# Minibinder substitutions against a Bacteroidota SMI1/KNR4 family protein

The target was an SMI1/KNR4 family protein from Bacteroidota.

Target sequence: MKSKKQPEDFYEVEITPEYLKVCHPFNPDEQIAWQEIEEIKLVNTDEGPFLPDVWMLLSGNGKACLIPQGSKGWNNVYEIVSKYEGFNFENVIKSALCTDNQIFDVWRKQ

Starting binder sequence: SFRILQQVGRSIIEQQRRLARETGDEELARTYESLATSLEKYVNEGSAAGMKKMLLELLAVLEAN

This is the structural model for those sequences.
Amino acid sequence: MKSKKQPEDFYEVEITPEYLKVCHPFNPDEQIAWQEIEEIKLVNTDEGPFLPDVWMLLSGNGKACLIPQGSKGWNNVYEIVSKYEGFNFENVIKSALCTDNQIFDVWRKQ
Amino acid sequence: SFRILQQVGRSIIEQQRRLARETGDEELARTYESLATSLEKYVNEGSAAGMKKMLLELLAVLEAN
């Protein structure tokens, strides 16, 4: 019995000391240097089981990376950014419990 | 999904328990340790409802401190 691929399975994340890069076969590559990141948000969508429900949005300097929860690299990026001073764990929990379309601010550069 | 609830809960509880001990707040550290025990119980049971209840309790502790 063959495993069915989920939409988030097509996302690949490259992590280097200098930058974060997100690749998808049908989208342009997204790249941002760690020092360019000014905001991190969790974006909840109510699109059901056929699309990713939660996205991590990392943005700054006119650039953005969008990583769906459940993708191969999401945990690795989360481990890095959740150690930032001022990271909002309360909003991560609220996002995990939310079933509606909503945006949660989780970190902002001081 | 259940795995994500588990990962979020474990990560936050571990970090907060460590911070509580580093600041000398042993009562808060014991509170997070109790939450960790409950979380692992619900992981072993595979209970999504229990995991959501644990995350709500964790949120209440974070908001109070």
């Amino acid at each position: 019995m063959k495993s069915k691929k989920q939409p988030e399975d097509f996302y690949e994340v490259e992590i280097t000391p200098e930058y974060l890069k997100v690749c998808h076969p049908f989208n342009p590559d997204e790249q941002i240097a760690w020092q360019e990141i000014e905001e991190i948000k969790l974006v909840n969508t109510d699109e059901g089981p056929f699309l990713p429900d939660v996205w991590m949005l990392l943005s700054g300097n006119g650039k953005a990376c969008l990583i769906p929860q459940g993708s191969k690299g999401w945990n690795n990026v989360y481990e890095i950014v959740s150690k930032y001073e001022g990271f909002n764990f309360e909003n991560v929990i609220k996002s995990a419990l939310c079933t509606d379309n909503q945006i949660f601010d989780v970190w902002r550069k001081q | 999904s259940f795995r994500i609830l588990q990962q979020v809960g474990r990560s936050i509880i571990e970090q907060q328990r460590r911070l509580a001990r580093e600041t000398g707040d042993e009562e808060l550290a014991r509170t997070y340790e109790s939450l960790a025990t409950s979380l692992e119980k619900y992981v072993n049971e595979g209970s999504a409802a229990g995991m959501k209840k644990m995350l709500l309790e964790l949120l209440a502790v974070l908001e109070a401190n």

All structures and binding effects described here were computationally predicted, and none was measured.

## Candidate 1: R3->E

With R3->E in helix 1, predicted binding was essentially unchanged. The binder's R3 had only grazed target N75, so the charge reversal removed little direct contact. The candidate could not be placed reliably on the target, which left the glutamate's contacts unknown. The starting design remained the running best.

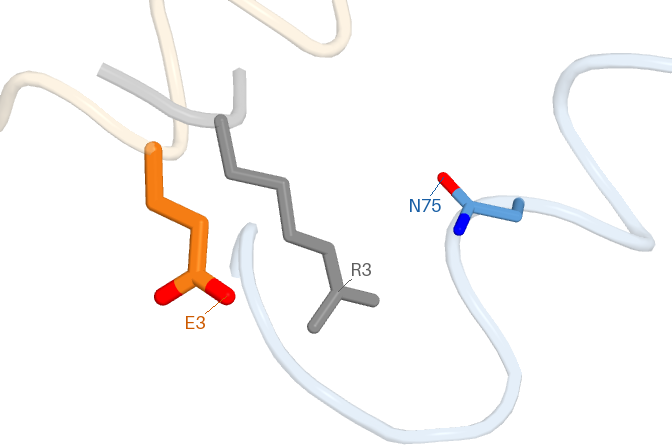
R3->E beside target N75, with the old side chain in gray, the new one in orange and the target in blue. Dashes in these pictures mark polar contacts in a single prediction; the discussion ignores those that don't recur across predictions.

## Candidate 2: L59->I

L59->I in helix 3 was expected to reduce affinity and was dropped. The leucine had rested against target E90 and K94. Isoleucine has the same size but branches closer to the backbone, which may have suited the helix or this surface less well. No dependable model of the new complex was available to confirm that.

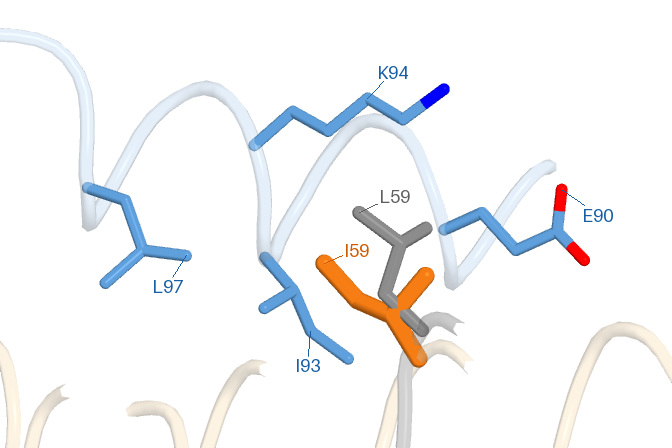
L59->I with target E90, I93, K94 and L97.

## Candidate 3: K52->Y and E63->R

Predicted affinity decreased when K52->Y and E63->R were combined in helix 3, and neither was kept. Binder K52 had lain against target L97, while binder E63 formed a salt bridge with target K94 and sat near the like charge of target E90. Arginine could complement E90 but would give up the attraction to K94. The new binding geometry was uncertain, and the loss could not be assigned to either substitution.

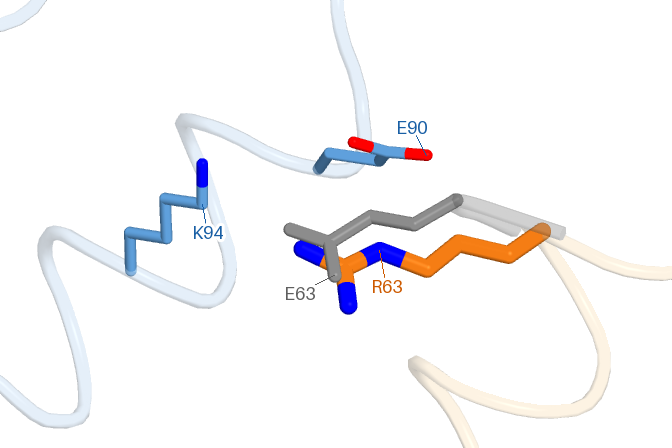
E63->R with target E90 and K94.

## Candidate 4: L58->M and L62->G

The helix 3 pair L58->M and L62->G was predicted to destabilize the complex and was set aside. Binder L58 had contacted target I93, and binder L62 had covered target F89 and E90. Methionine is more flexible than leucine, while glycine removes the side chain and tends to loosen helices. Either might have contributed, but the new contacts could not be established.

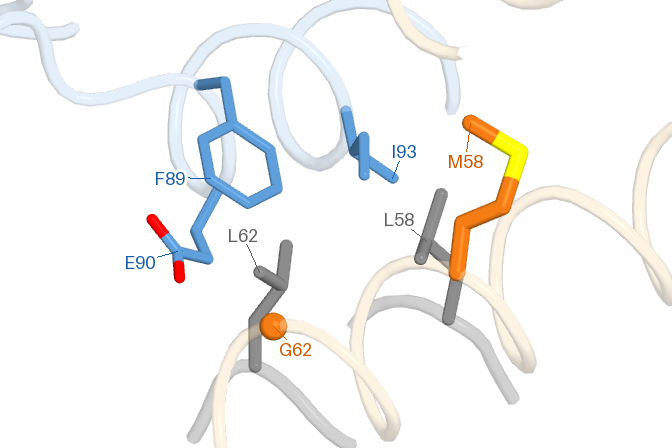
L58->M and L62->G with target F89, E90 and I93.

## Candidate 5: L58->F

Predicted binding was reduced by L58->F, so leucine stayed. The substitution put a rigid aromatic ring where helix 3 had met target I93. There may have been too little room for the added bulk, although the modelled complex was too uncertain to show a clash.

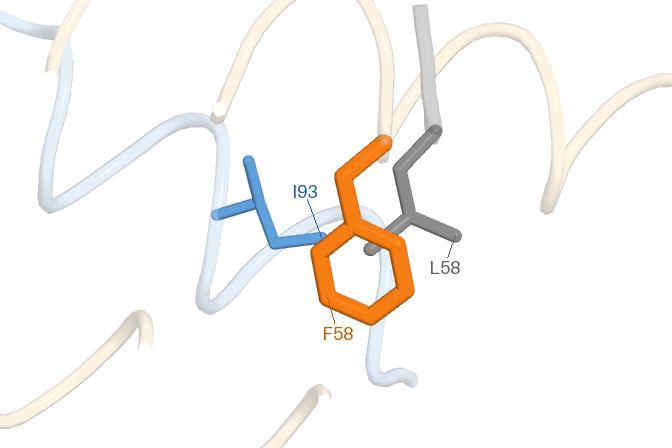
L58->F beside target I93.

## Candidate 6: L56->F and L62->R

Together, L56->F and L62->R lowered predicted affinity and were not retained. In helix 3, L56 had touched target L97, and L62 had touched target F89 and E90. An arginine might pair with E90, but it would also bring charge next to the nonpolar F89 ring. The candidate had no reliable placement, and the two effects could not be separated.

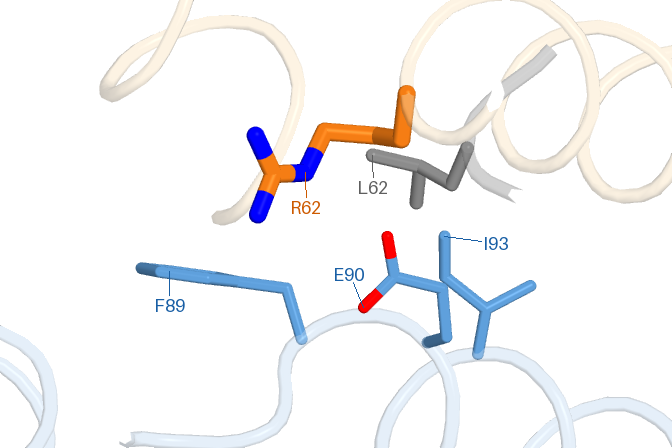
L62->R with target F89, E90 and I93.

## Candidate 7: L62->F

L62->F was expected to reduce affinity, leaving the starting design as the running best. Phenylalanine preserved the hydrophobic character of the leucine that had met target F89 and E90, so shape probably mattered too at this end of helix 3. Where the ring would sit on the target remained unclear.

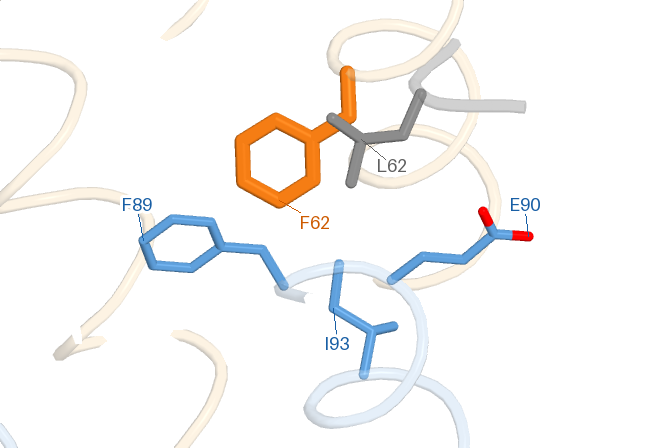
L62->F with target F89, E90 and I93.

## Candidate 8: I4->Y and Q15->H

Predicted affinity increased greatly with I4->Y and Q15->H, both in helix 1. Binder I4 had reached only target Q69, whereas Y4 lay against target Q69, W74 and A96. Binder H15 contacted target F89, as the glutamine had.

The wider footprint suggested that an aromatic ring at position 4 filled space that isoleucine could not. Neither substitution was tested alone, however, so the gain belonged to the pair. Both were carried forward in the new running best.

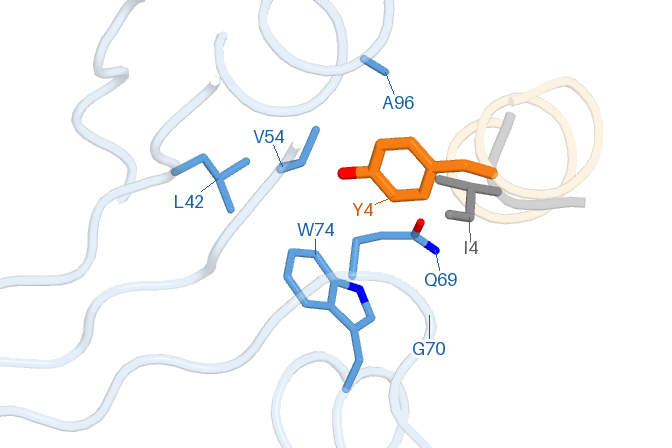
I4->Y with target L42, V54, Q69, G70, W74 and A96.

## Candidate 9: L56->F

On its own, L56->F in helix 3 was predicted to destabilize the complex and was dropped. Both leucine and phenylalanine rested on target L97, so the larger ring gained no additional partner. The contacts did not reveal why it fared worse.

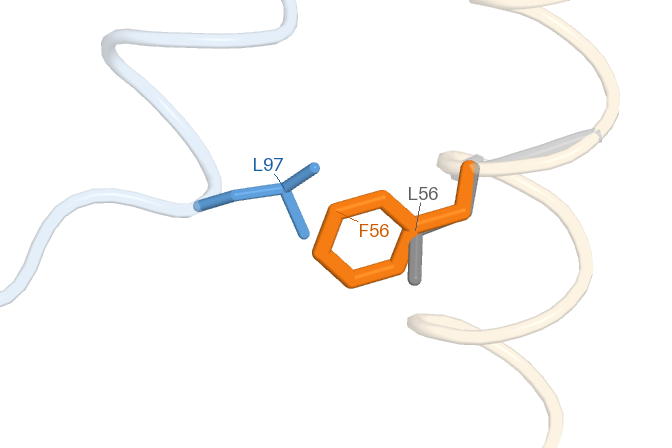
L56->F beside target L97.

## Candidate 10: Q7->T

Q7->T in helix 1 reduced predicted binding, and glutamine was retained. It had brushed target Q69 and N75, while the shorter threonine reached only N75, again lightly. Binder Y4 gained contact with target V54 and a hydrogen bond to target S95, but these did not compensate. Threonine's shorter reach or weaker preference for helices may have been responsible.

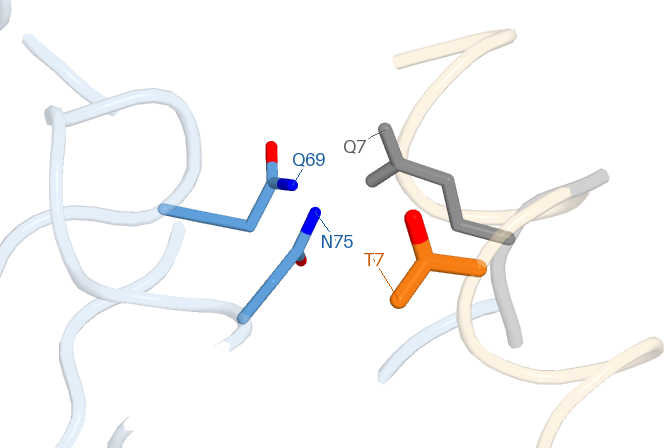
Q7->T with target Q69 and N75.

## Candidate 11: L62->V

Predicted affinity decreased sharply with L62->V, which was discarded. Leucine had sat against target F89 and E90, whereas valine only skimmed those residues and target I93. In helix 1, binder Y4 lost target W74 while gaining target V54 and a hydrogen bond to target S95. With both smaller valine and larger phenylalanine disfavored, position 62 appeared to need leucine's particular length and shape.

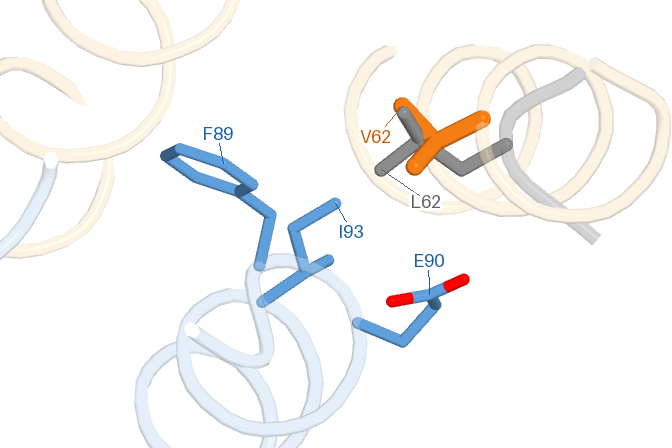
L62->V with target F89, E90 and I93.

## Candidate 12: R3->E

R3->E, now in a binder carrying Y4 and H15, was expected to enhance affinity greatly and gave the new running best. R3 had made no consistent target contact in this background, and E3 only grazed target Q69.

More changed elsewhere in helix 1. Y4 gained contact with target V54 and a hydrogen bond to target S95, and Q7 formed a hydrogen bond to target W74. Binder L5, V8 and I12 lost contacts with target A96, I93 and V92, respectively.

The helix may therefore have settled differently, in a way that depended on Y4 or H15, which would fit the neutral result in candidate 1. The added Y4 contacts could not be the whole explanation, since candidates 10 and 11 had them too.

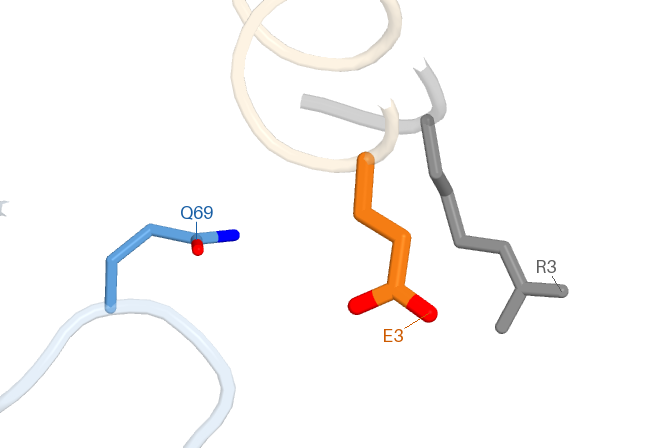
R3->E beside target Q69.

## Candidate 13: I12->Y

I12->Y in helix 1 was predicted to destabilize the complex severely and was not kept. Tyrosine met the same target residues as isoleucine, F89 and I93. Other changes looked favorable: binder L5 regained target A96, binder Q7 added contacts with target N75 and Y78, and binder E14 no longer sat near the like charge of target E79. The contacts thus did not explain the loss, though a large ring with a polar hydroxyl may have fitted this hydrophobic patch poorly.

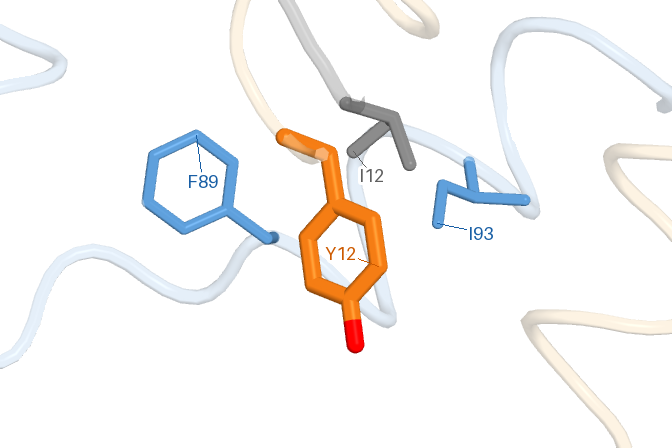
I12->Y with target F89 and I93.

## Candidate 14: S11->M

Predicted binding was reduced with S11->M in helix 1, so serine stayed. It had both touched and hydrogen-bonded to target Y78. Methionine reached target W74 as well as Y78 but lost that bond, and binder Q7 exchanged its hydrogen bond to W74 for bonds to target Q69 and N75. The original polar contacts seemed to be worth more than the extra nonpolar surface.

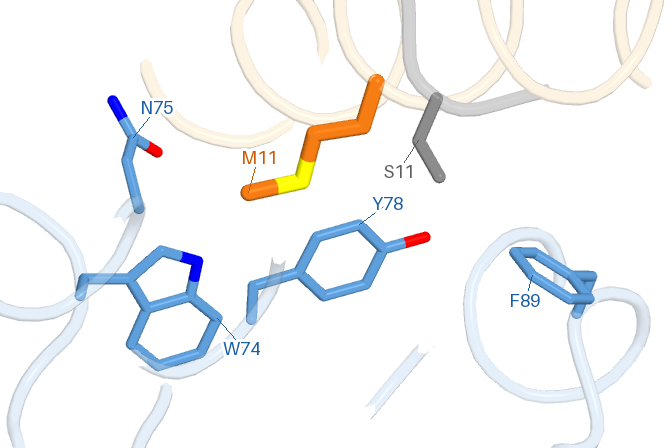
S11->M with target W74, N75, Y78 and F89.

## Candidate 15: K52->F

A large decrease in predicted affinity followed K52->F in helix 3, and the running best was unchanged. Phenylalanine lay against target L97, as lysine had. Binder L5, L58 and L62 gained contacts with target A96, I93 and F89, respectively. However, binder Y4 lost target V54 and its bond to target S95, and binder Q7 lost its bond to target W74. The ring may have shifted the binder at the expense of helix 1.

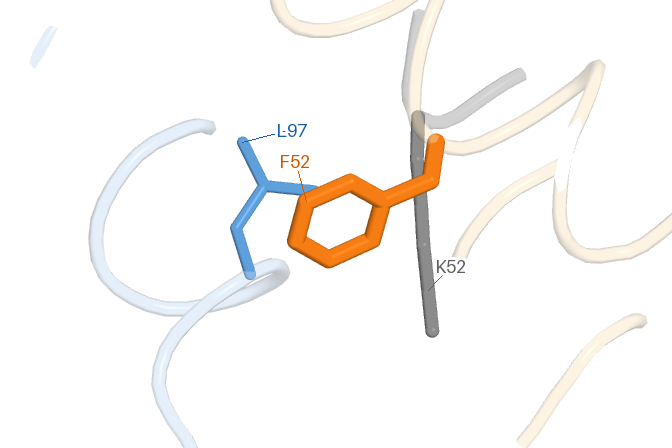
K52->F beside target L97.

## Candidate 16: E63->N

E63->N, near the end of helix 3, was expected to reduce affinity and was dropped. Glutamate had formed a salt bridge with target K94 despite lying near target E90. Neutral asparagine removed both the attraction and the repulsion, leaving only a glancing contact with E90. The salt bridge apparently outweighed the cost of the neighboring negative charge.

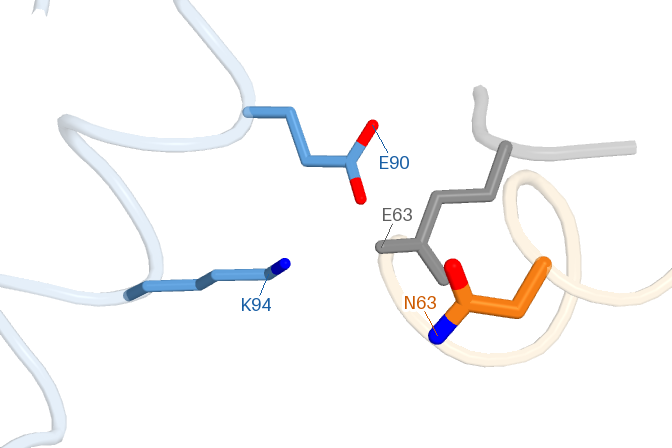
E63->N with target E90 and K94.

## Candidate 17: L58->S

Predicted binding was improved by L58->S in helix 3, and this candidate became the running best. L58 had touched target I93 in the starting design but by now had no persistent target contact. Serine approached I93 only marginally, so direct contacts did not account for the gain. A smaller side chain may have let the helices settle more comfortably, consistent with the earlier loss for phenylalanine here.

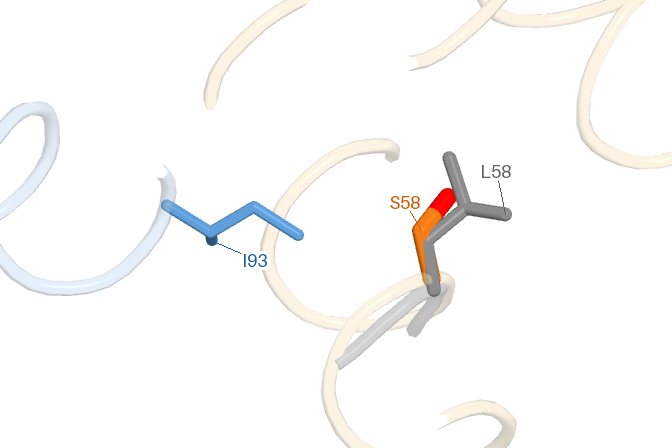
L58->S beside target I93.

## Candidate 18: Y4->F

Y4->F in helix 1 left predicted binding about the same, and the running best kept tyrosine. Phenylalanine preserved the contacts with target V54, Q69, W74 and A96, and touched target S95 without the hydrogen bond. This suggested that the ring supplied most of the position's value and that the hydroxyl was dispensable.

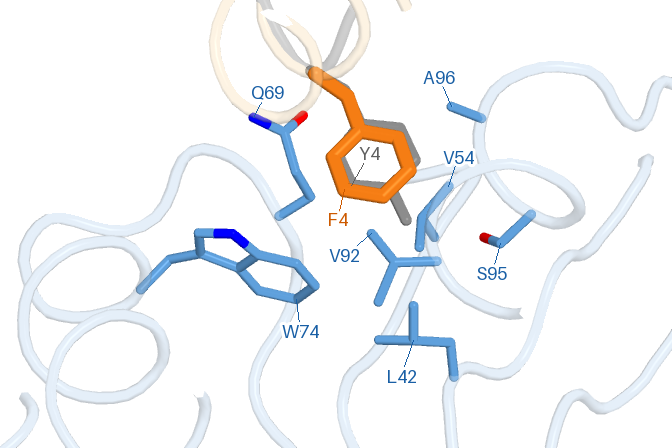
Y4->F with target L42, V54, Q69, W74, V92, S95 and A96.

## Final design: R3->E, I4->Y, Q15->H and L58->S

Candidate 17 was the best design overall, with predicted binding far better than that of the starting design and a confidently modelled interface.

Final binder sequence: SFEYLQQVGRSIIEHQRRLARETGDEELARTYESLATSLEKYVNEGSAAGMKKMLLESLAVLEAN

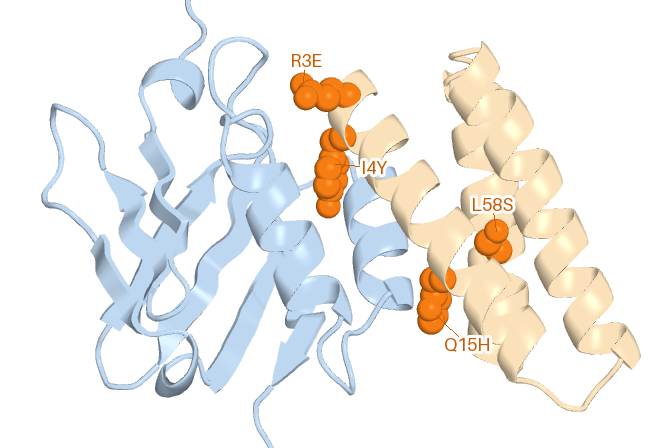
The whole final complex, with the target in pale blue, the binder in pale orange and the side chains that differ from the start as orange spheres.

## What this target wants from a binder

On helix 1, the predictions favored an aromatic ring at position 4, either tyrosine or phenylalanine, against target V54, Q69, W74 and A96. Binder Q7 and S11 supplied hydrogen bonds to target W74 and Y78, respectively. Compact hydrophobic residues covered the nonpolar surface, with binder V8 on target V92 and A96 and binder I12 on target F89 and I93. Binder H15 also met F89, but its contribution was never isolated. Glutamate at position 3 was favored only once Y4 and H15 were present.

On helix 3, the predictions favored keeping K52 and L56 against target L97, L59 against target E90, I93 and K94, and L62 against target E90. Binder L55 contacted target I93 and L97 but, like V8, was never varied. An acidic residue at position 63 was preferred opposite target K94, and a small serine at the marginal position 58.

The predictions argued against aromatic replacements at binder positions 12, 52, 56, 58 and 62, against the beta-branched residues tried at 7, 59 and 62, and against methionine at 11. Added bulk was favored at position 4, while most other tested contact positions did best with their existing shape and polar partners.